The target was a pentapeptide repeat-containing protein from Emiliania huxleyi.

Target sequence: MLRDAAGPSFAAADMRGAVLTDSVMPDASFARADLTGVRVEDVTLERADFRGAVGLGSVFWLDARLPGSNLAGTRLDGLSFDGQLQGADLRNASFRHATMTRLQAQRVRASNADFDGAKLRGANFDGADLTNATFLGSDLLGATFVGATCTAVAWAPQNRYSTYFRSPC

Starting minibinder sequence: DTEKAIKAVEKAYAKAVAKFNKLVKKGKATMKATDVLLDELKAELKSILKKGDKGSPELWDAVKKAQLSLQKLMETVQ

Predicted structure:
């Protein structure tokens, strides 16, 4: 059963350079918003919709919680993210060269996602769907993939000594 | 003021680095131990932002630099 969302809407908004802090905004919409240069600290955006948003790779996220958020098809290349994405939709999203140390990405839907060159030391992809995802040149030292679906994943991590690389699937 | 807040960010970073170096010297710089340092720095950075001018790009740049620099230092852990 789908619940009606009642979160605030910033859809299609020009939010360049905005500062978001100390906020809890479940079901918020940022669909098609321009988020270039946005700075985030201590914000919960559970189930927020980012489809069609631009500038996401330039957002600085400090202690952000985006469980169940929709980032499908978005371009987040170069992103600096310190936070949580459990259960998020990352299908067809691009995270090339993103810095996501200790990313909490349990149970994400990340089929066809591009993580090439990403810094993912200590990231947690347990239970994730990574079908057709790519991790070419990424740093996966200490990353975990317990119970993940890794069909057709492209693996060529930068760090040959990642103990979790051989067992994700 | 903003200058004081930036100096506080730099002090918080220097403290985190000193703790990291101590862990390395003792052979205890595990992923878990360094995660604690990152969490401690994050808490201090949030406190500084709360008291400072959150509209200051210079303060945010200092905060971002501190966090990314510690994360880069943590990349030296094997």
């Amino acid at each position: 059963m789908l619940r009606d969302a009642a979160g605030p809407s910033f859809a299609a908004a020009d939010m360049r350079g905005a500062v978001l802090t100390d906020s809890v905004m479940p079901d918020a919409s940022f669909a098609r918003a321009d988020l270039t240069g946005v700075r985030v600290e201590d914000v919960t955006l559970e189930r927020a919709d980012f489809r069609g948003a631009v500038g996401l790779g330039s957002v600085f996220w400090l202690d952000a919680r985006l469980p169940g958020s929709n980032l499908a098809g978005t371009r987040l290349d170069g992103l600096s993210f310190d936070g949580q994405l459990q259960g998020a939709d990352l299908r067809n999203a691009s995270f090339r060269h993103a810095t996501m140390t200790r990313l909490q990405a349990q149970r994400v839907r990340a089929s066809n996602a591009d993580f090439d060159g990403a810094k993912l030391r200590g990231a947690n992809f347990d239970g994730a769907d990574l079908t057709n995802a790519t991790f070419l040149g990424s740093d996966l030292l200490g990353a975990t993939f317990v119970g993940a679906t890794c069909t057709a994943v492209a693996w060529a991590p930068q760090n040959r000594y990642s103990t979790y690389f051989r067992s994700p699937c | 003021d903003t200058e004081k807040a930036i100096k506080a960010v730099e002090k918080a970073y220097a403290k985190a680095v000193a703790k990291f170096n101590k862990l390395v010297k003792k052979g205890k710089a595990t992923m878990k131990a360094t995660d604690v340092l990152l969490d401690e720095l994050k808490a201090e950075l949030k406190s500084i932002l709360k008291k400072g001018d959150k509209g200051s790009p210079e303060l945010w740049d200092a905060v971002k630099k501190a966090q990314l620099s510690l994360q880069k230092l943590m990349e030296t852990v094997q």

Every structure described here, and every gain, loss or lack of change in binding, was computed rather than measured.

## Variant 1: W60->L + L68->S + Q78->A

Binder W60 lay against target V19, T21, R39, V40, E41 and F60. Binder L68 rested on target T99, and Q78 grazed target L141. Predicted binding was greatly weakened relative to the parent, at this stage the starting design.

L60 reached only target R39, S68 lost its contact, and A78 still grazed L141. Leucine probably could not cover the broad patch under the indole ring, although the mutations were not tested separately.

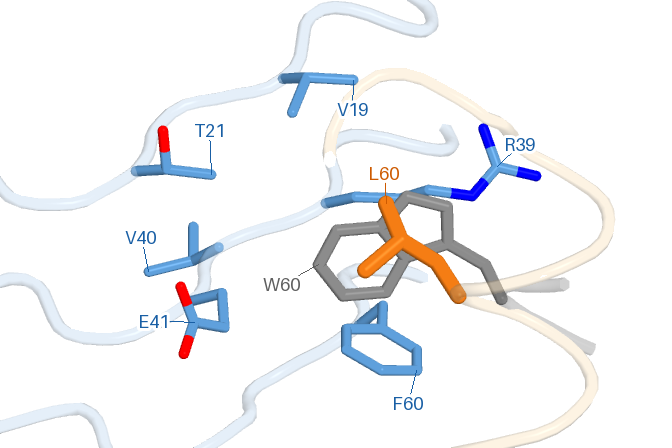
W60->L beside target V19, T21, R39, V40, E41 and F60, with the old side chain gray, the new one orange and target residues blue. Dashes in these pictures mark polar contacts in a single prediction; the text follows the consensus of the predictions, so the two can differ.

## Variant 2: D39->W + K64->V + V77->Y

Binder D39 formed a salt bridge with target R102, K64 leaned on target F60, and V77 had no stable contact. Together the mutations appeared highly detrimental to predicted binding.

Neither W39 nor Y77 engaged the target, while V64 touched target R39 and F60. The lost charge pair with R102 was a plausible cause, but the change at 64 may also have contributed.

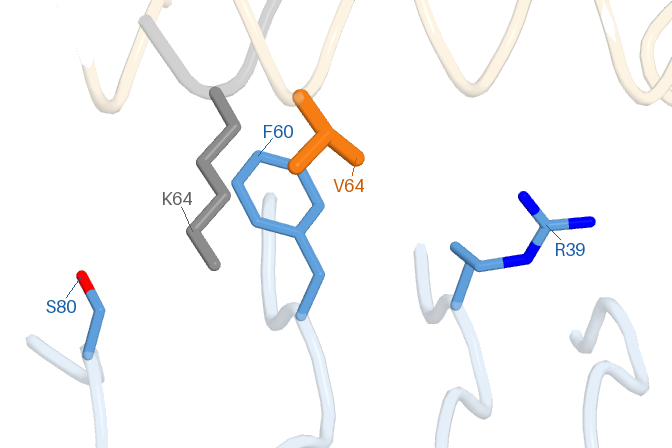
K64->V with target R39, F60 and S80.

## Variant 3: K64->L

This mutation changed only the binder lysine lying against target F60. The variant was predicted to underperform the parent.

L64 still touched F60, so the contacts did not explain the drop. Lysine's long, flexible chain may suit this spot better than a branched one, which would also fit the valine in variant 2.

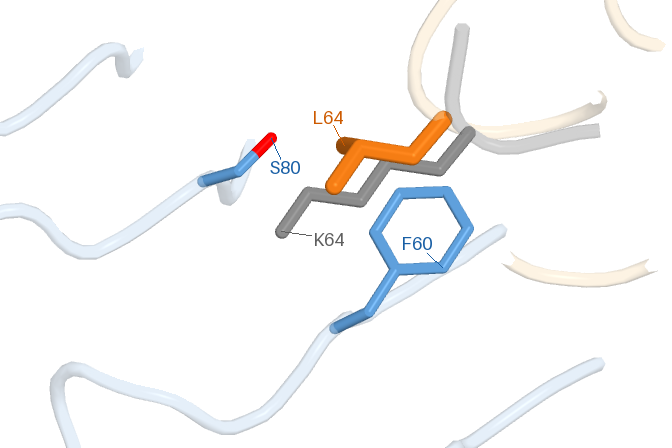
K64->L near target F60 and S80.

## Variant 4: D39->Q + K42->S + E75->D

Binder D39, K42 and E75 formed salt bridges with target R102, D82 and K119, respectively, and K42 also lay against target L62. The prediction was for much weaker binding than the parent's.

Q39 lost R102, and S42 only brushed L62 and D82. D75 paired with target K119 and R121 but sat near the like-charged target D139. The losses at 39 and 42 probably outweighed anything gained at 75.

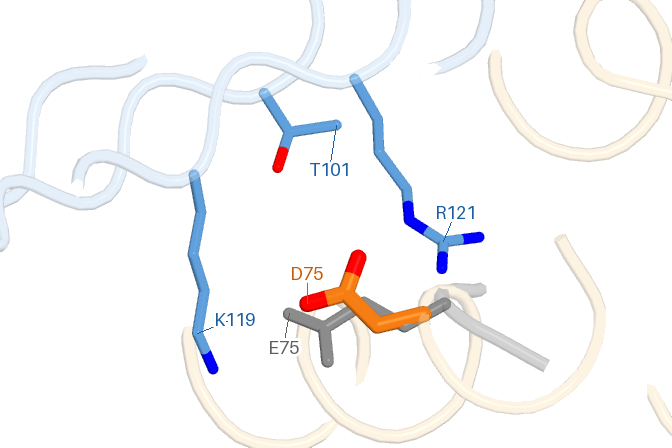
E75->D among target T101, K119 and R121.

## Variant 5: K46->R + Q71->Y + E75->W

Binder K46 touched target E41 and L62 and formed a salt bridge with target D63. Binder Q71 skimmed target T99 and T101, and E75 paired with target K119. The combination appeared harmful to modelled binding.

R46 formed salt bridges with target E41, D42 and D63, Y71 hydrogen-bonded to target D82, and W75 lay across target T99, K119 and R121. The richer contacts did not account for the result, though bulky side chains may have been awkward to accommodate.

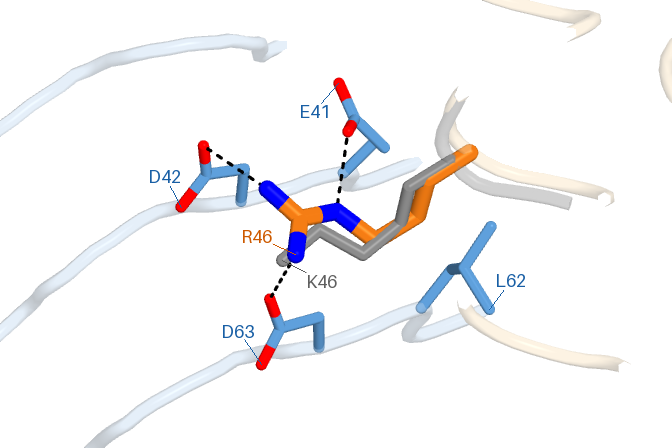
K46->R with target E41, D42, L62 and D63.

## Variant 6: D35->N + K42->Q + E75->G

Binder D35 touched target R102 and shared a backbone hydrogen bond with it. Binder K42 paired with target D82 but sat near the positive R102, and E75 paired with target K119. In the prediction, this variant performed like the parent and was not kept.

N35 preserved the contacts with R102, Q42 hydrogen-bonded to D82 and touched target L62 and D63, and G75 only grazed target R121. The salt bridges at 42 and 75 therefore seemed dispensable here, perhaps because glutamine still reached D82 while avoiding repulsion from R102.

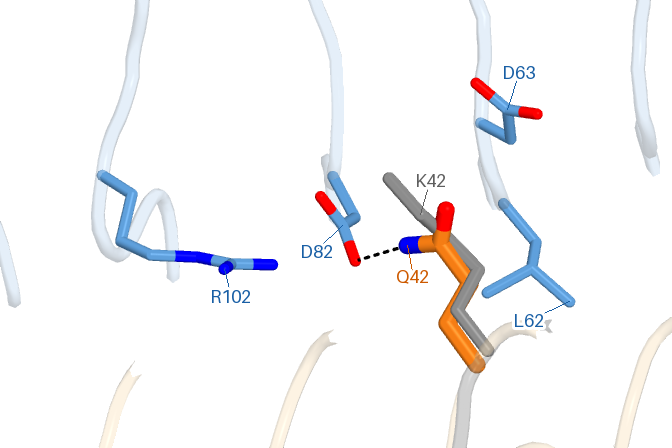
K42->Q with target L62, D63, D82 and R102.

## Variant 7: M74->L

Binder M74 made only glancing contact with target R121. Predicted binding was essentially unchanged, and the parent stayed.

L74 had no stable target contact, suggesting that the methionine had contributed little. Elsewhere, binder K54 gained a salt bridge with target E41, without evident benefit.

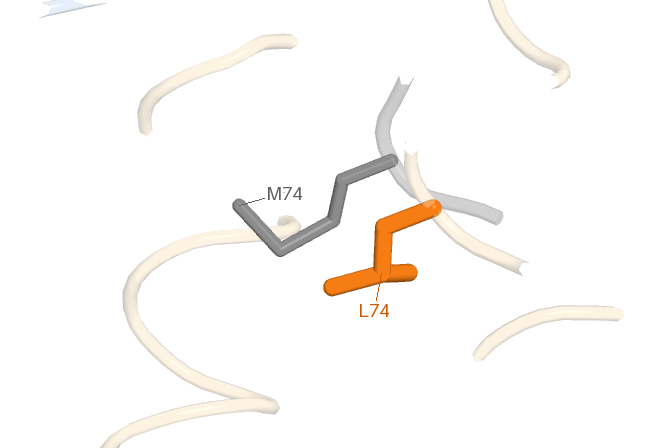
M74->L, with no target residue close enough to be drawn.

## Variant 8: L45->A

Binder L45 just reached target L62. Shortening it appeared inconsequential for computed binding, so the mutation was not adopted.

A45 lost that contact, while binder Q71 gained a hydrogen bond to target T101. The leucine was probably too peripheral to matter much.

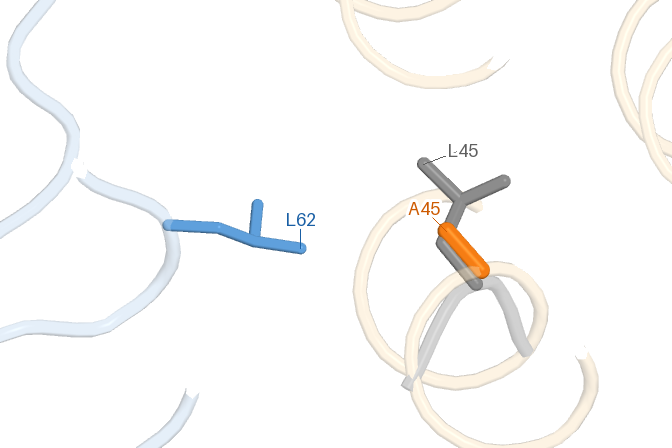
L45->A near target L62.

## Variant 9: S47->A

Binder S47, in the second helix, had no lasting contact with the target. The variant was predicted to match the parent, which was retained.

A47 made no contact either. Alanine generally favors helices, but any such advantage did not show in the outcome.

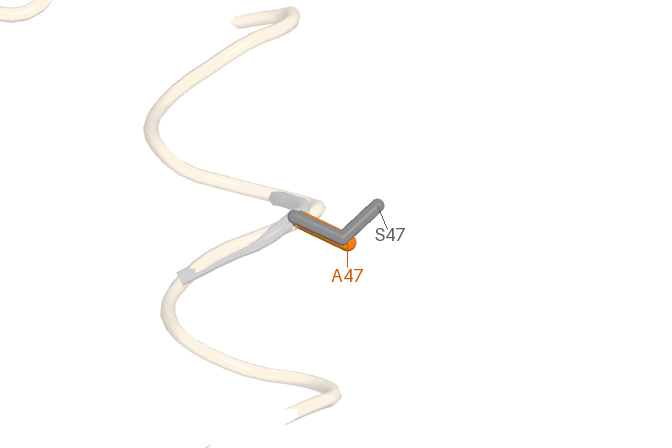
S47->A, with no target residue within drawing range.

## Variant 10: L38->P + E75->P + V77->L

Binder L38 rested on target R102, E75 paired with target K119, and V77 did not engage the target. Modelled binding was weakened relative to the parent.

P38 lost R102, P75 scarcely reached K119, and L77 made no contact. Both prolines fell in helices, where they remove a backbone hydrogen bond and can cause a kink. Since glycine at 75 had been tolerated in variant 6, helix distortion or the loss at 38 was likelier to blame than the missing salt bridge.

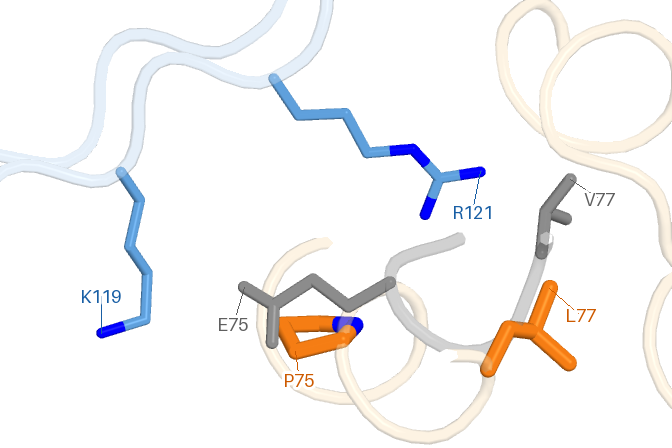
E75->P + V77->L near target K119 and R121.

## Variant 11: D35->T + K42->R + P57->Y

Binder D35 had its backbone hydrogen bond with target R102, K42 contacted target L62 and D82, and P57 grazed target R39. The set appeared detrimental to predicted binding.

T35 touched R102 without the hydrogen bond. R42 kept the D82 salt bridge and the unfavorable closeness to R102, and Y57 settled against R39. No single cause stood out, though a beta-branched threonine is a poor helix former and a larger cation may fit badly beside R102.

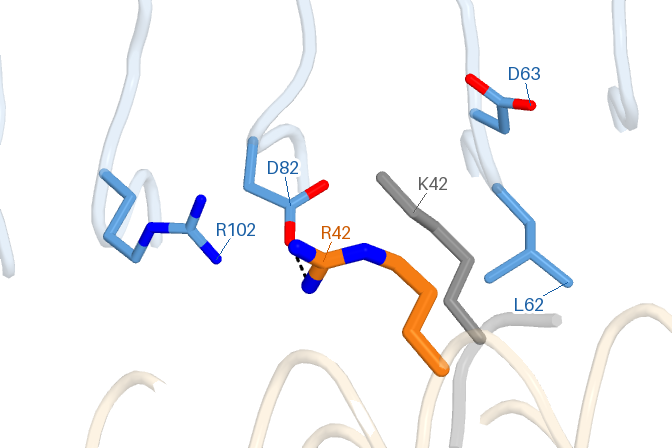
K42->R with target L62, D63, D82 and R102.

## Variant 12: K54->R

Binder K54, in the loop between the second and third helices, lay on target T21 and formed a salt bridge with target D22. The variant was predicted to outperform the parent and became the new parent.

R54 kept both contacts and added a salt bridge with target E41. Its broad guanidinium group may have spanned the acidic residues more easily. That bridge was an uncertain explanation, however, because lysine had also formed it in variants 1, 2 and 7.

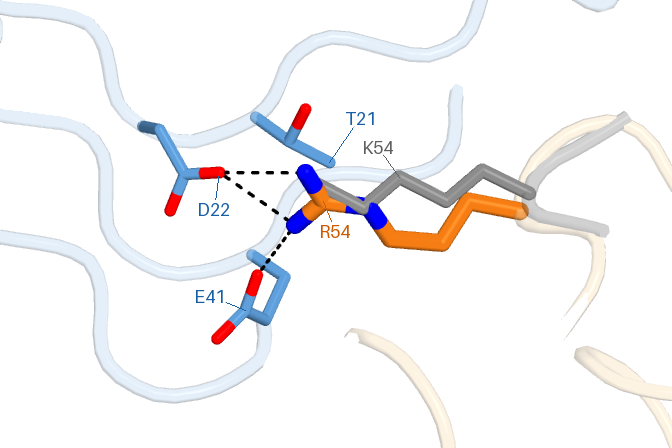
K54->R with target T21, D22 and E41.

## Variant 13: K28->E + Q67->F + M74->F

Binder K28 had no stable target contact, Q67 skimmed target F60, L62 and D82, and M74 grazed target R121. Predicted binding improved over the parent, and these mutations were carried forward alongside R54.

F67 lay against L62 and D82, whereas E28 remained out of contact and F74 still only grazed R121. Elsewhere, binder D35 gained a salt bridge with target R102, R54 and Q71 hydrogen-bonded to target T21 and T101, respectively, and binder D61 lost a salt bridge with target R39. An aromatic ring covering the nonpolar L62 was the most direct explanation, but no variant isolated it.

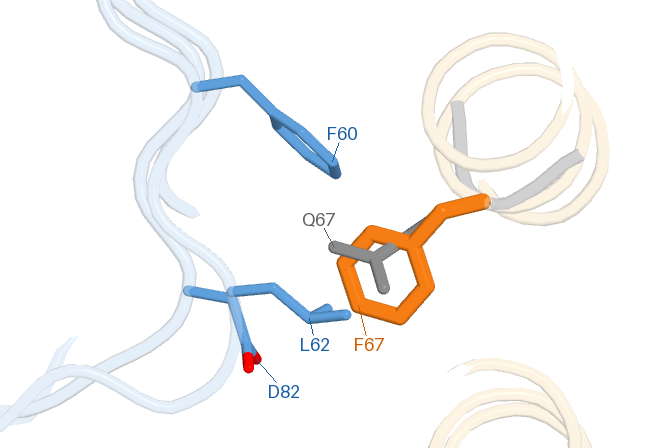
Q67->F with target F60, L62 and D82.

## Variant 14: R54->K

In the new parent, binder R54 lay on target T21, hydrogen-bonded to it and paired with target D22. Restoring lysine appeared to make little difference to computed binding, and R54 stayed.

K54 kept the T21 contacts but lost the D22 salt bridge. Arginine's earlier advantage thus seemed to depend on context, perhaps because this parent already lacked the bridge from 54 to target E41.

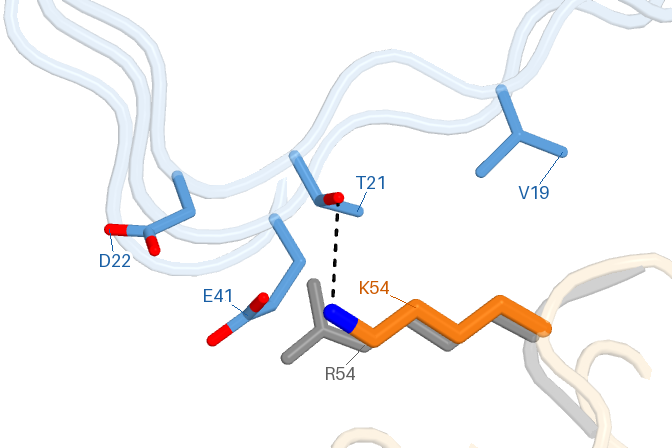
R54->K near target V19, T21, D22 and E41.

## Variant 15: D35->Y

Binder D35 now held target R102 through a salt bridge as well as packing and a backbone hydrogen bond. The variant's predicted binding was on a par with the parent's, and it was not kept.

Y35 retained only the packing, while binder M31 and L38 lost contact with target R121 and R102, respectively. Compensation may have come from binder D61 regaining target R39 and E75 forming a backbone hydrogen bond with R121.

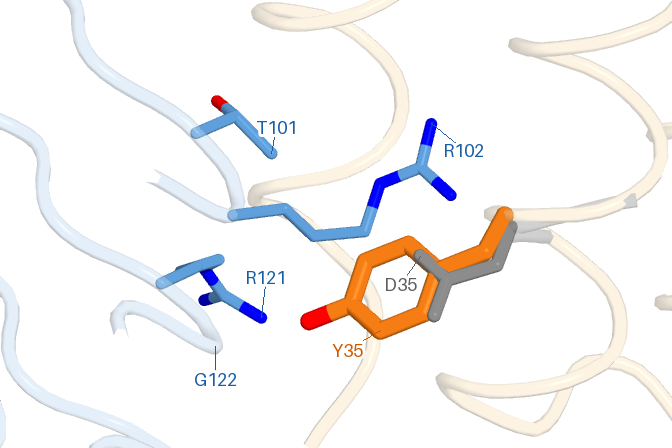
D35->Y among target T101, R102, R121 and G122.

## Variant 16: R54->K + P57->K + Q78->E

Binder R54 contacted target T21 and D22, P57 rested on target R39, and Q78 hydrogen-bonded to target R121. Modelled binding was about the same as the parent's, so none of these mutations was adopted.

K54 preserved the T21 and D22 contacts, and K57 only brushed R39. E78 gave up the hydrogen bond and touched target L141, close to the like-charged target D139. Positions 57 and 78, at the interface edges, seemed fairly tolerant.

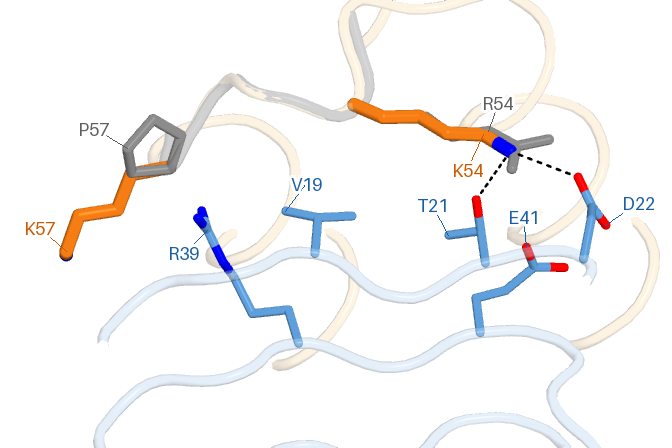
R54->K + P57->K with target V19, T21, D22, R39 and E41.

## Variant 17: D35->E + Q71->A + Q78->A

Binder D35 engaged target R102, while Q71 and Q78 hydrogen-bonded to target T101 and R121, respectively. The mutations appeared severely detrimental to predicted binding, and the parent stood.

E35 touched R102 without its polar bonds, A71 hardly reached T101, and A78 had no stable contact. Binder L68 also lost target T99. Similar losses at 35 and 78 had been tolerated in variants 15 and 16, which pointed to Q71 or to the cumulative loss of polar contacts.

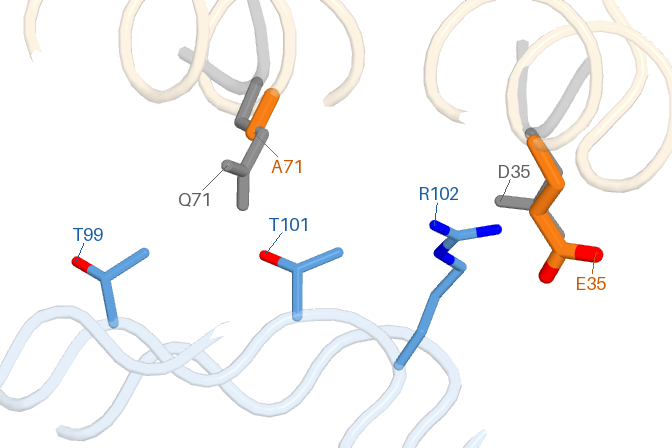
D35->E + Q71->A with target T99, T101 and R102.

## The resulting design

The best design was variant 13, which differed from the start by K28->E + K54->R + Q67->F + M74->F. It was predicted to bind far better than the starting design, with a confidently modelled interface.

Final sequence: DTEKAIKAVEKAYAKAVAKFNKLVKKGEATMKATDVLLDELKAELKSILKKGDRGSPELWDAVKKAFLSLQKLFETVQ

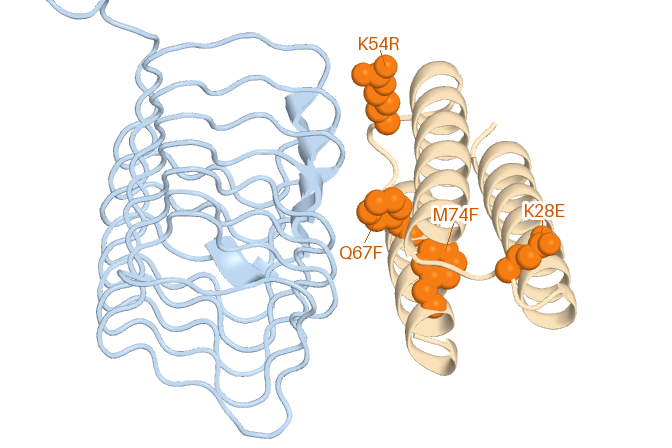
The whole final complex, with the target pale blue, the binder pale orange and side chains that differ from the start as orange spheres.

## What the target wants

The predictions favored nonpolar coverage of the target's strands by the binder's third helix. That meant a large aromatic at 60, over target V19, T21, R39, V40, E41 and F60, and probably another at 67, over target L62. Binder V63 and K64 rested on target F60, and L68 on target S80 and T99. The clearest single-mutation evidence for keeping a residue was at 64, where lysine was preferred to leucine.

Around this patch, the predictions favored complementary polar groups. Target R102 was met by binder D35, L38 and D39, and both variants lacking the acid at 39 fared much worse, though each carried other mutations. Position 42 suited lysine or glutamine reaching target D82, and K46 paired with target D42 and D63. Position 54 suited a long cation near target T21 and D22, with arginine at least as good as lysine. Q71 supplied a hydrogen bond to target T101. Binder positions 45, 47 and 74 tolerated the conservative or smaller replacements tried singly.

The predictions argued against shrinking W60, putting branched hydrophobic residues at 64, placing prolines within the contacting helices, or removing several polar contacts at once. Adding bulk and contacts did not by itself improve predicted binding.